Designing a minibinder against peptide deformylase

A tryptophan on a short strand marked one edge of the site on bacterial peptide deformylase, the enzyme that removes the formyl group from newly made proteins. Beside it lay a hydrophobic patch, and beyond that an acidic loop.

The target sequence: MIRKIITHPNPILRKVAKPALEVDDEIRTLLADMVETMYADGGVGLAAPQVAVSLRVIVIDIDSEASEKKYGVLKIVNPEIIDREGQIEWEEGCLSVPDFRIKMKRSARVTLRYLDENGIRKTLDCKELLSIAVQHEIDHLDGKLIIDCASGLKQDMYLKKIEKKKKEGISF

The starting binder, a helical protein of 82 residues: SPEEVRERIIAVLEEMLKEVRSMSAFRLLLHGIRRFREARSREERKEIGRRLLERMERGFGDVEVYQKYREKLEALFEELEQ

Co-folded model of the target and the binder:
Amino acid sequence: MIRKIITHPNPILRKVAKPALEVDDEIRTLLADMVETMYADGGVGLAAPQVAVSLRVIVIDIDSEASEKKYGVLKIVNPEIIDREGQIEWEEGCLSVPDFRIKMKRSARVTLRYLDENGIRKTLDCKELLSIAVQHEIDHLDGKLIIDCASGLKQDMYLKKIEKKKKEGISF
Amino acid sequence: SPEEVRERIIAVLEEMLKEVRSMSAFRLLLHGIRRFREARSREERKEIGRRLLERMERGFGDVEVYQKYREKLEALFEELEQ
Repeated sequence: MIRKIITHPNPILRKVAKPALEVDDEIRTLLADMVETMYADGGVGLAAPQVAVSLRVIVIDIDSEASEKKYGVLKIVNPEIIDREGQIEWEEGCLSVPDFRIKMKRSARVTLRYLDENGIRKTLDCKELLSIAVQHEIDHLDGKLIIDCASGLKQDMYLKKIEKKKKEGISF
Repeated sequence: SPEEVRERIIAVLEEMLKEVRSMSAFRLLLHGIRRFREARSREERKEIGRRLLERMERGFGDVEVYQKYREKLEALFEELEQ
């Protein structure tokens, strides 16, 4: 089922998400819905808070036909970064902050520990784009948005722009 | 042939994917490729191509990569229209 994407400044996005107590059928349904929602909205990653669920659950799919390494659809429960290395800078955007982009510095490599959709513990070395995607989605679990890296003035201007669009009947 | 034009478009989009250093640009390209692969009709492919070019023009996150491939993409999409 496609779920609604929650957008800034909705306060749900600012909650620190709680770990899932177990990977049960409810979590598997959430994962499946998040994957469907991610594809429908043209994303490469999605975190559960973005669909109004305050749980530490993310999905990522960055594979293309030309990818040298294929990860498949990553369904990730209770992720934890246990190691970081280096620095990389890319422009990031977010489905929950429409029409906003910013250059972000991230760790170039992270080691991720998580539970898959069957509750099996996995460890994944994430490099470059995958490292960026993992860090971006985990930020959502901690109530962080890419717009936080902009000045207070830019953040206020963004909110005024969004409010003006709502008054004019323009939606995302 | 229409199949050959489609494959050439996808190949160009895949080349762009390797070069971009913008998550927003990467996302747009990858979504476009997936949509092209899923499209069942020539008319769907034409609409996907038109929308993709419009979104790139309005705000592709890697301007240098877009400018490098723009004319080739436009020519291929015109072939798709025929």

All structures here were computed, and every effect on binding was a judgment from a predicted interface, not a measurement.

The binder laid its second helix across the site. Its Met23 packed among the target's Trp90, Glu92, Leu129, Ile132 and Ala133, with a backbone hydrogen bond to Glu91. Further along, the binder's Phe26 and Leu30 covered target Ile62, while its Arg34 and Arg37, joined by Glu14 from the first helix, met the target loop running from Asp61 to Ala66. This design served as the current lead at the outset.

The first step was S24A/F26Y, which the model suggested left affinity about where it was. In the second helix, binder Ala24 gave up the serine's hydrogen bond to target Glu91 and rested against Arg101. Binder Tyr26 gained a hydrogen bond to the backbone of target Ile62, kept Leu129 and reached Trp90, but no longer packed on Val44 or Ile62. Gains and losses may have cancelled, and the pair was not kept.

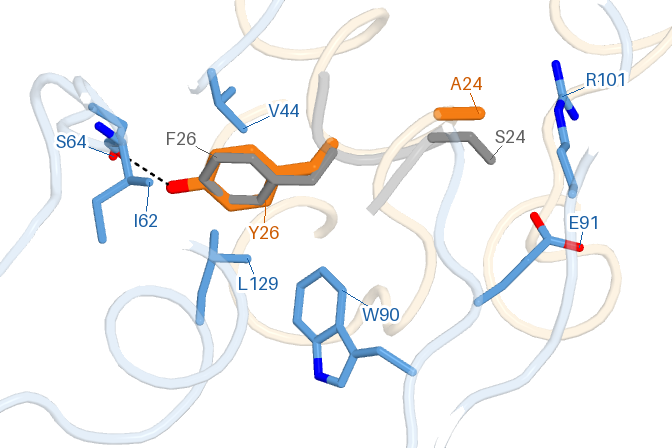
F26Y and S24A near target Ile62, Glu91 and Arg101, with old side chains in gray, new ones in orange and target residues in blue. In every panel, a dashed line is a polar contact in that particular model; the discussion ignores those that don't recur across predictions.

The I10R/E14D/M23N variant's affinity was estimated to be far below the current lead's, and it could not be placed on the target with confidence. Binder Ile10 had made no steady contact, but Glu14 had hydrogen-bonded to target Ser64 and the Glu65 backbone, which a shorter aspartate might not reach. Asparagine at 23 also offered a small polar group to the patch around target Leu129, a plausible penalty, though the three mutations could not be separated.

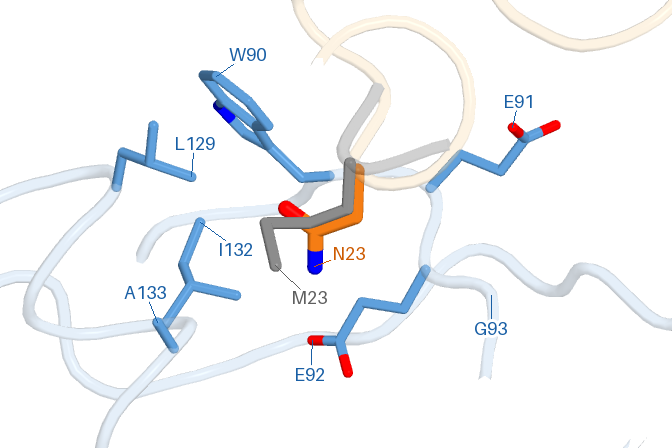
M23N, laid onto the earlier pose, among target Trp90, Leu129, Ile132 and Ala133.

Bearing R34L/F60Y, the binder was predicted to bind much less strongly, with no reliable placement. Its Arg34 had formed a salt bridge with target Asp61 and hydrogen bonds to the backbone of Asp61 and Asp63, none of which a leucine side chain can supply. Binder Phe60, in the third helix, had only grazed target Arg101, so the arginine seemed the likelier loss.

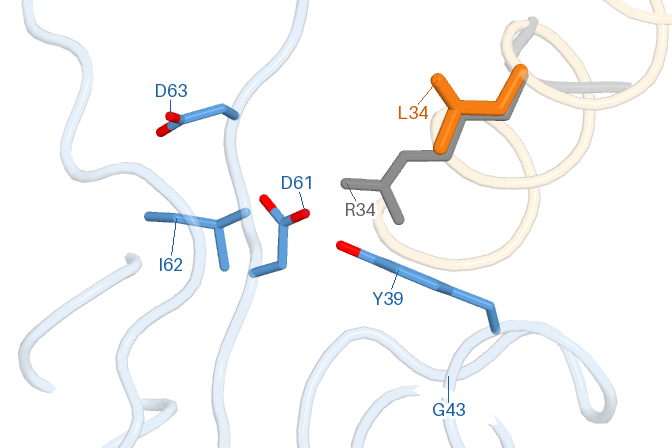
R34L, laid onto the earlier pose, beside target Tyr39, Asp61 and Asp63.

The model suggested that R21H/R27Q raised affinity. Binder His21, in the loop before the second helix, packed on target Trp90 as the arginine had. Binder Gln27 stayed on target Val44 but let go of Gly42 and Gly43, and the binder's Ser22 and Met23 lost some packing too. The contacts did not explain the gain. This variant became the current lead.

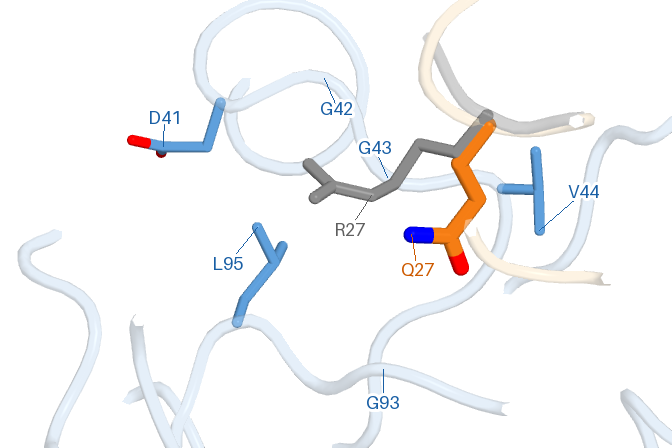
R27Q next to target Gly42, Gly43 and Val44.

Affinity for L17M/K18R/R37K was estimated to be lower than the current lead's. In the binder's first helix, two glancing contacts became firmer: Met17 packed on target Ser64, and Arg18 packed on Ala66 and hydrogen-bonded to its backbone. Binder Lys37 preserved the arginine's salt bridge with target Glu65. Nothing here accounted for the decline, a reminder that added contacts need not improve an interface.

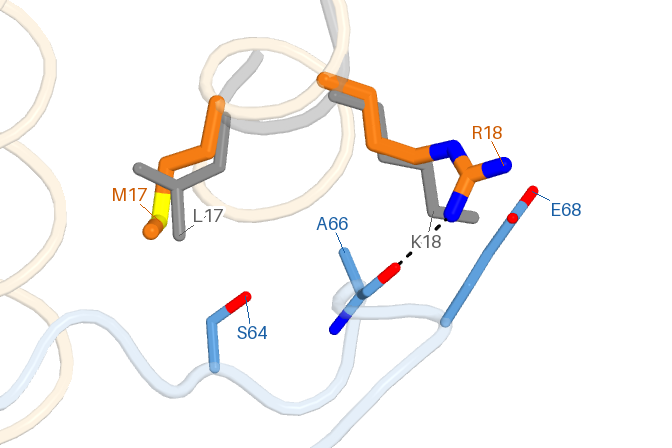
K18R and L17M beside target Ser64 and Ala66.

With M23Y/L30Y, the binder was expected to bind less strongly. Its Tyr23 kept the methionine's contacts and added target Val44 and Ala133, while its Tyr30 hydrogen-bonded to Asp61 and the Asp63 backbone but left Ser64. Meanwhile, binder Glu14 lost its hydrogen bonds to target Ser64 and Glu65, and binder Arg34 lost its bond to the Asp61 backbone. The bulkier rings may have fitted at the expense of the polar network along the acidic loop.

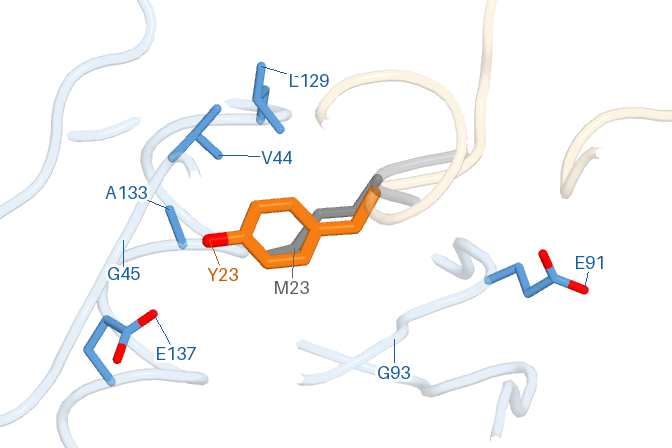
M23Y among target Val44, Glu91, Leu129 and Ala133.

The next step, S24A/F26Y/G59F, came out of the model with higher affinity. Binder Ala24 traded the serine's hydrogen bond for a backbone-to-backbone one with target Glu91 and stayed against Arg101. This time binder Tyr26 bonded to the target's Ile62 backbone while retaining its packing on Val44, Ile62 and Leu129, and Met23 also reached Val44. In the third helix, binder Phe59 kept the glycine's backbone bond to target Arg101 and added packing on Asp99.

The first two mutations had been neutral earlier, so the difference could have come from Phe59 or from the new background of His21 and Gln27. All three were carried into the current lead.

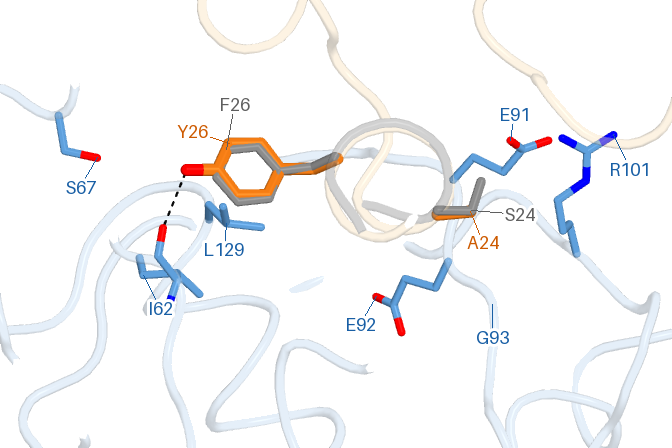
F26Y and S24A near target Ile62, Glu91, Arg101 and Leu129.

The H21R/A24S/Q27R variant, which restored three starting residues, was estimated to have lower affinity than the current lead. Binder Arg21 still packed on target Trp90 and gained a backbone bond to Glu91, and binder Ser24 replaced the alanine's backbone bond to Glu91 with its original hydrogen bond. Binder Arg27 moved back to target Gly42 and Gly43, and both it and Met23 lost Val44. The result supported the earlier replacements as a group, perhaps because they allowed closer seating on that valine.

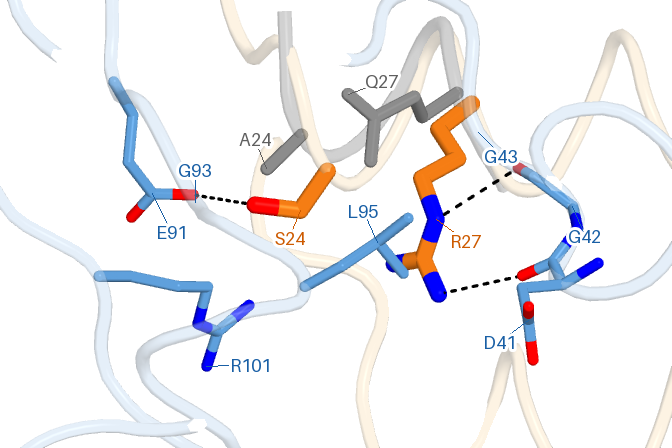
Q27R and A24S near target Gly42, Gly43, Glu91 and Arg101.

Carrying E14N/R34E/F60W, the binder was predicted to bind more weakly. Its Asn14 hydrogen-bonded to target Glu65 and stayed on Ala66 but lost Ser64. Its Glu34 made no steady contact, where the arginine had held target Asp61 and packed on Tyr39; repulsion from the aspartate was a likely reason. Binder Trp60 lost even the light touch on target Arg101, and Met23 came away from Val44, Leu129 and Ala133, so the disturbance reached the hydrophobic patch.

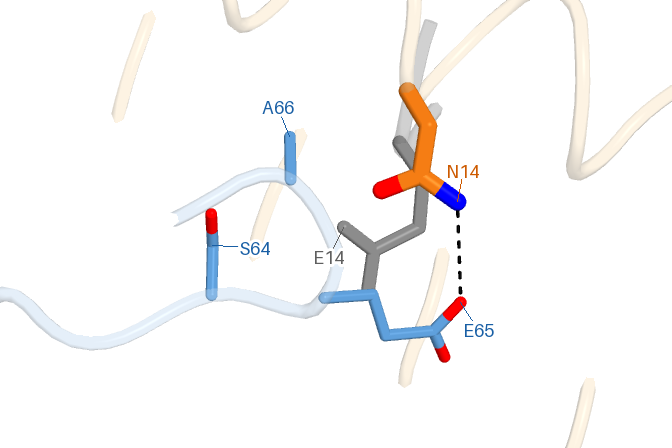
E14N beside target Ser64, Glu65 and Ala66.

The model suggested that E14Y/G61L left affinity far lower than before. Binder Tyr14 packed along target Ser64, Glu65 and Ala66 without the glutamate's hydrogen bonds. Binder Leu61, in a loop where glycine had only brushed the target, now lay against Glu91 and Arg101, and binder Ala24 lost its backbone bond to Glu91. Exchanging hydrogen bonds for bulk at both ends of the interface apparently cost more than it returned.

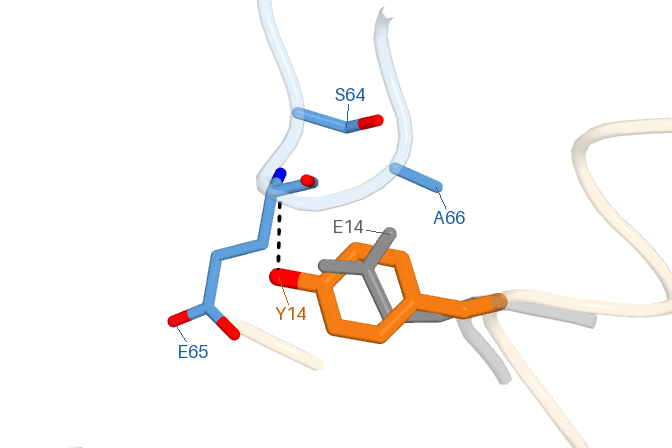
E14Y against target Ser64, Glu65 and Ala66.

For Y26D/L30F/R34L, estimated affinity was far below the current lead's, and no dependable binding arrangement emerged. All three positions lay along the contact face of the binder's second helix. Aspartate replaced the ring that had covered target Val44, Ile62 and Leu129, phenylalanine enlarged the side chain on Ile62 and Ser64, and leucine again removed the salt bridge to Asp61. Any of these could have contributed.

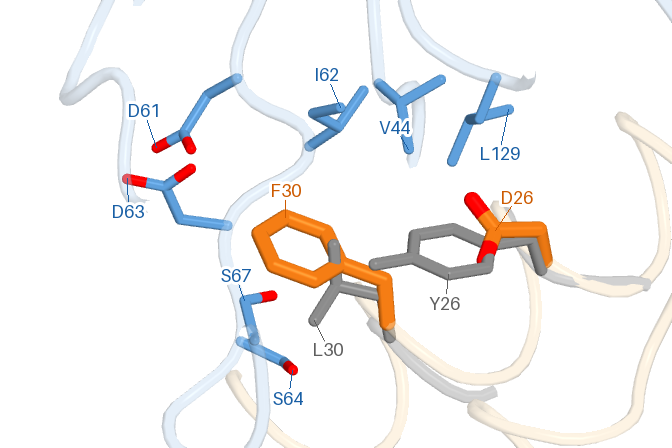
Y26D and L30F, laid onto the earlier pose, near target Val44, Ile62, Ser64 and Leu129.

Bearing E14V/F59Y/F60E, the binder was expected to bind far less strongly. Its Val14 packed on target Glu65 and Ala66 but had no polar group to replace the glutamate's hydrogen bonds. Binder Tyr59 packed on target Arg101, without the phenylalanine's backbone bond or its contact with Asp99, and binder Glu60 only skimmed Arg101. The binder's Met23 also lost target Val44 and His136, and its Ala24 lost the bond to Glu91, suggesting a wider loosening.

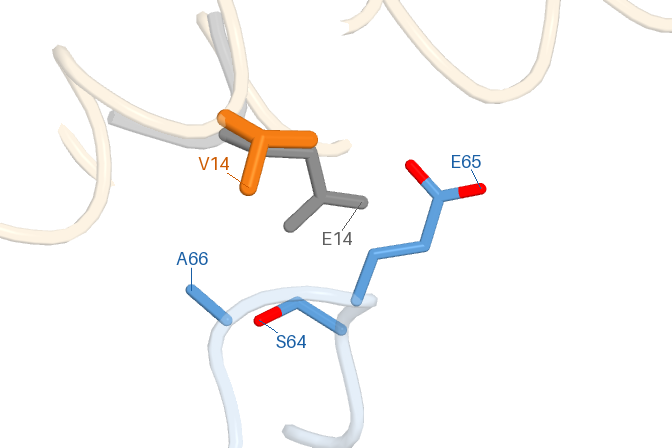
E14V beside target Ser64, Glu65 and Ala66.

The model put H31V/R34Y/F59N far lower in affinity and could not settle on a position for the binder. Its His31 had packed on target Gly42 and its Phe59 on Asp99, and both replacements were smaller. Tyrosine at 34 could donate a hydrogen bond but lacked the charge to pair with target Asp61, which may have mattered most.

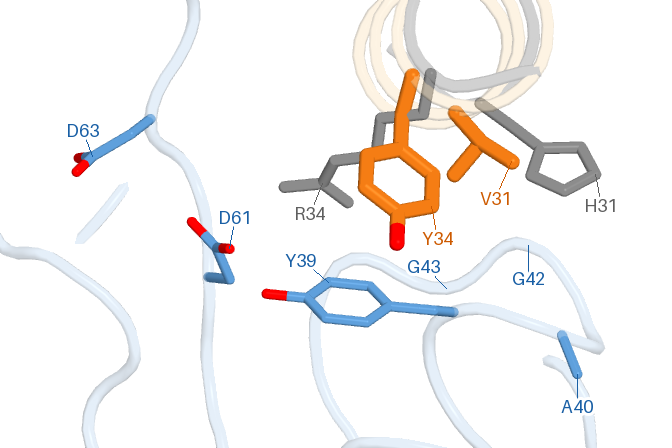
R34Y and H31V near target Tyr39, Gly42, Asp61 and Asp63.

The R34D/R37N variant's affinity was estimated to be far below the current lead's, and its placement was uncertain. The two binder arginines had formed salt bridges with target Asp61 and Glu65. Removing both positive charges and facing the acidic loop with an aspartate probably turned attraction into repulsion.

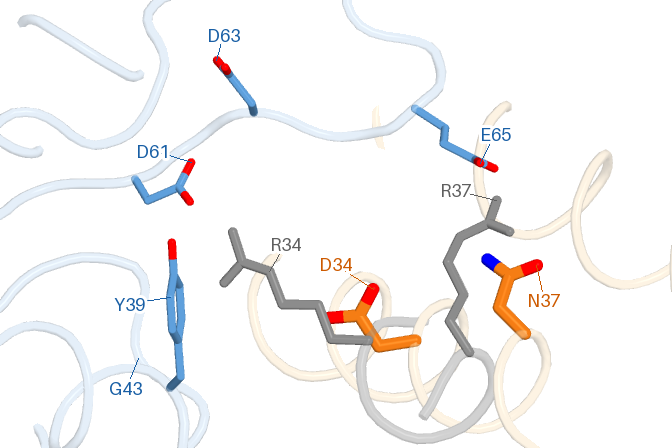
R34D and R37N facing target Asp61, Asp63 and Glu65.

With A25F/G49M/F59Y, the binder was predicted to bind more strongly. Its Tyr59 hydrogen-bonded to target Asp99, where phenylalanine had only packed, and kept the backbone bond to Arg101. The binder's Phe60 now packed on Arg101, and its Glu14 on Glu65. Binder positions 25 and 49, in the second and third helices, made no steady target contact before or after, though they could have altered the binder's own packing. The new hydroxyl was an appealing explanation, but F59Y was never tried alone and had missed Asp99 when combined with E14V/F60E. All three mutations were kept.

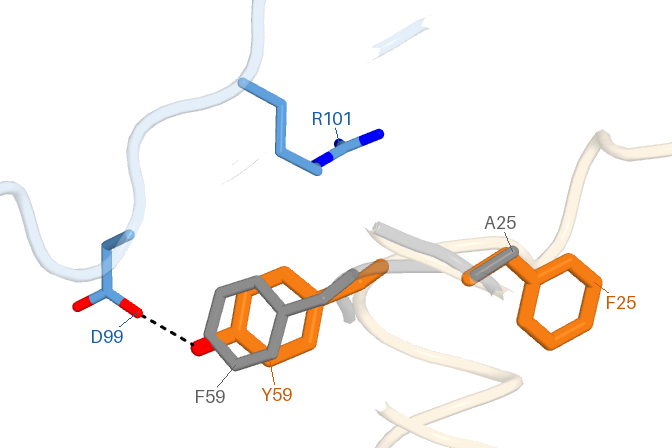
F59Y and A25F, with target Asp99 and Arg101.

That variant was the best of the run. It differed from the start by R21H/S24A/A25F/F26Y/R27Q/G49M/G59Y, and had a confidently modelled interface and far higher predicted affinity.

The final sequence: SPEEVRERIIAVLEEMLKEVHSMAFYQLLLHGIRRFREARSREERKEIMRRLLERMERYFGDVEVYQKYREKLEALFEELEQ

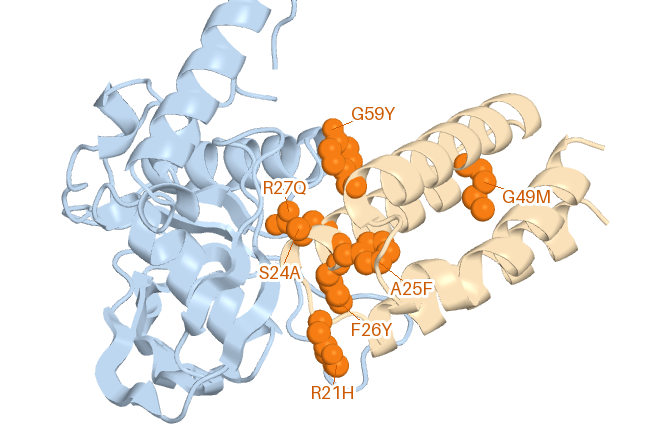
The final complex, with the target in pale blue, the binder in pale orange and side chains that differ from the start as orange spheres.

Since mutations always came in groups, the preferences at single positions remained inferences. At the hydrophobic patch, the predictions favored a flexible, nonpolar methionine at binder position 23 against target Leu129, Ile132 and Ala133, a tyrosine at 26 that both packed on Ile62 and bonded to its backbone, and leucine at 30. Around these, they favored the binder's His21 on target Trp90, a small Ala24 with its backbone paired to Glu91, and Gln27 on Val44. An aromatic residue at binder position 59, tyrosine in the best design, suited target Asp99 and Arg101.

At the acidic loop, the predictions favored arginines at binder positions 34 and 37 for target Asp61 and Glu65, and glutamate at 14 for its hydrogen bonds to Ser64 and the nearby backbone, despite the like charge of Glu65. Every variant that replaced binder Arg34 or Glu14 fared worse. The predictions also argued against small polar or charged residues at 23 and 26, an acid at 34, and extra bulk at 23, 30 or 61 that gained packing at the cost of existing hydrogen bonds.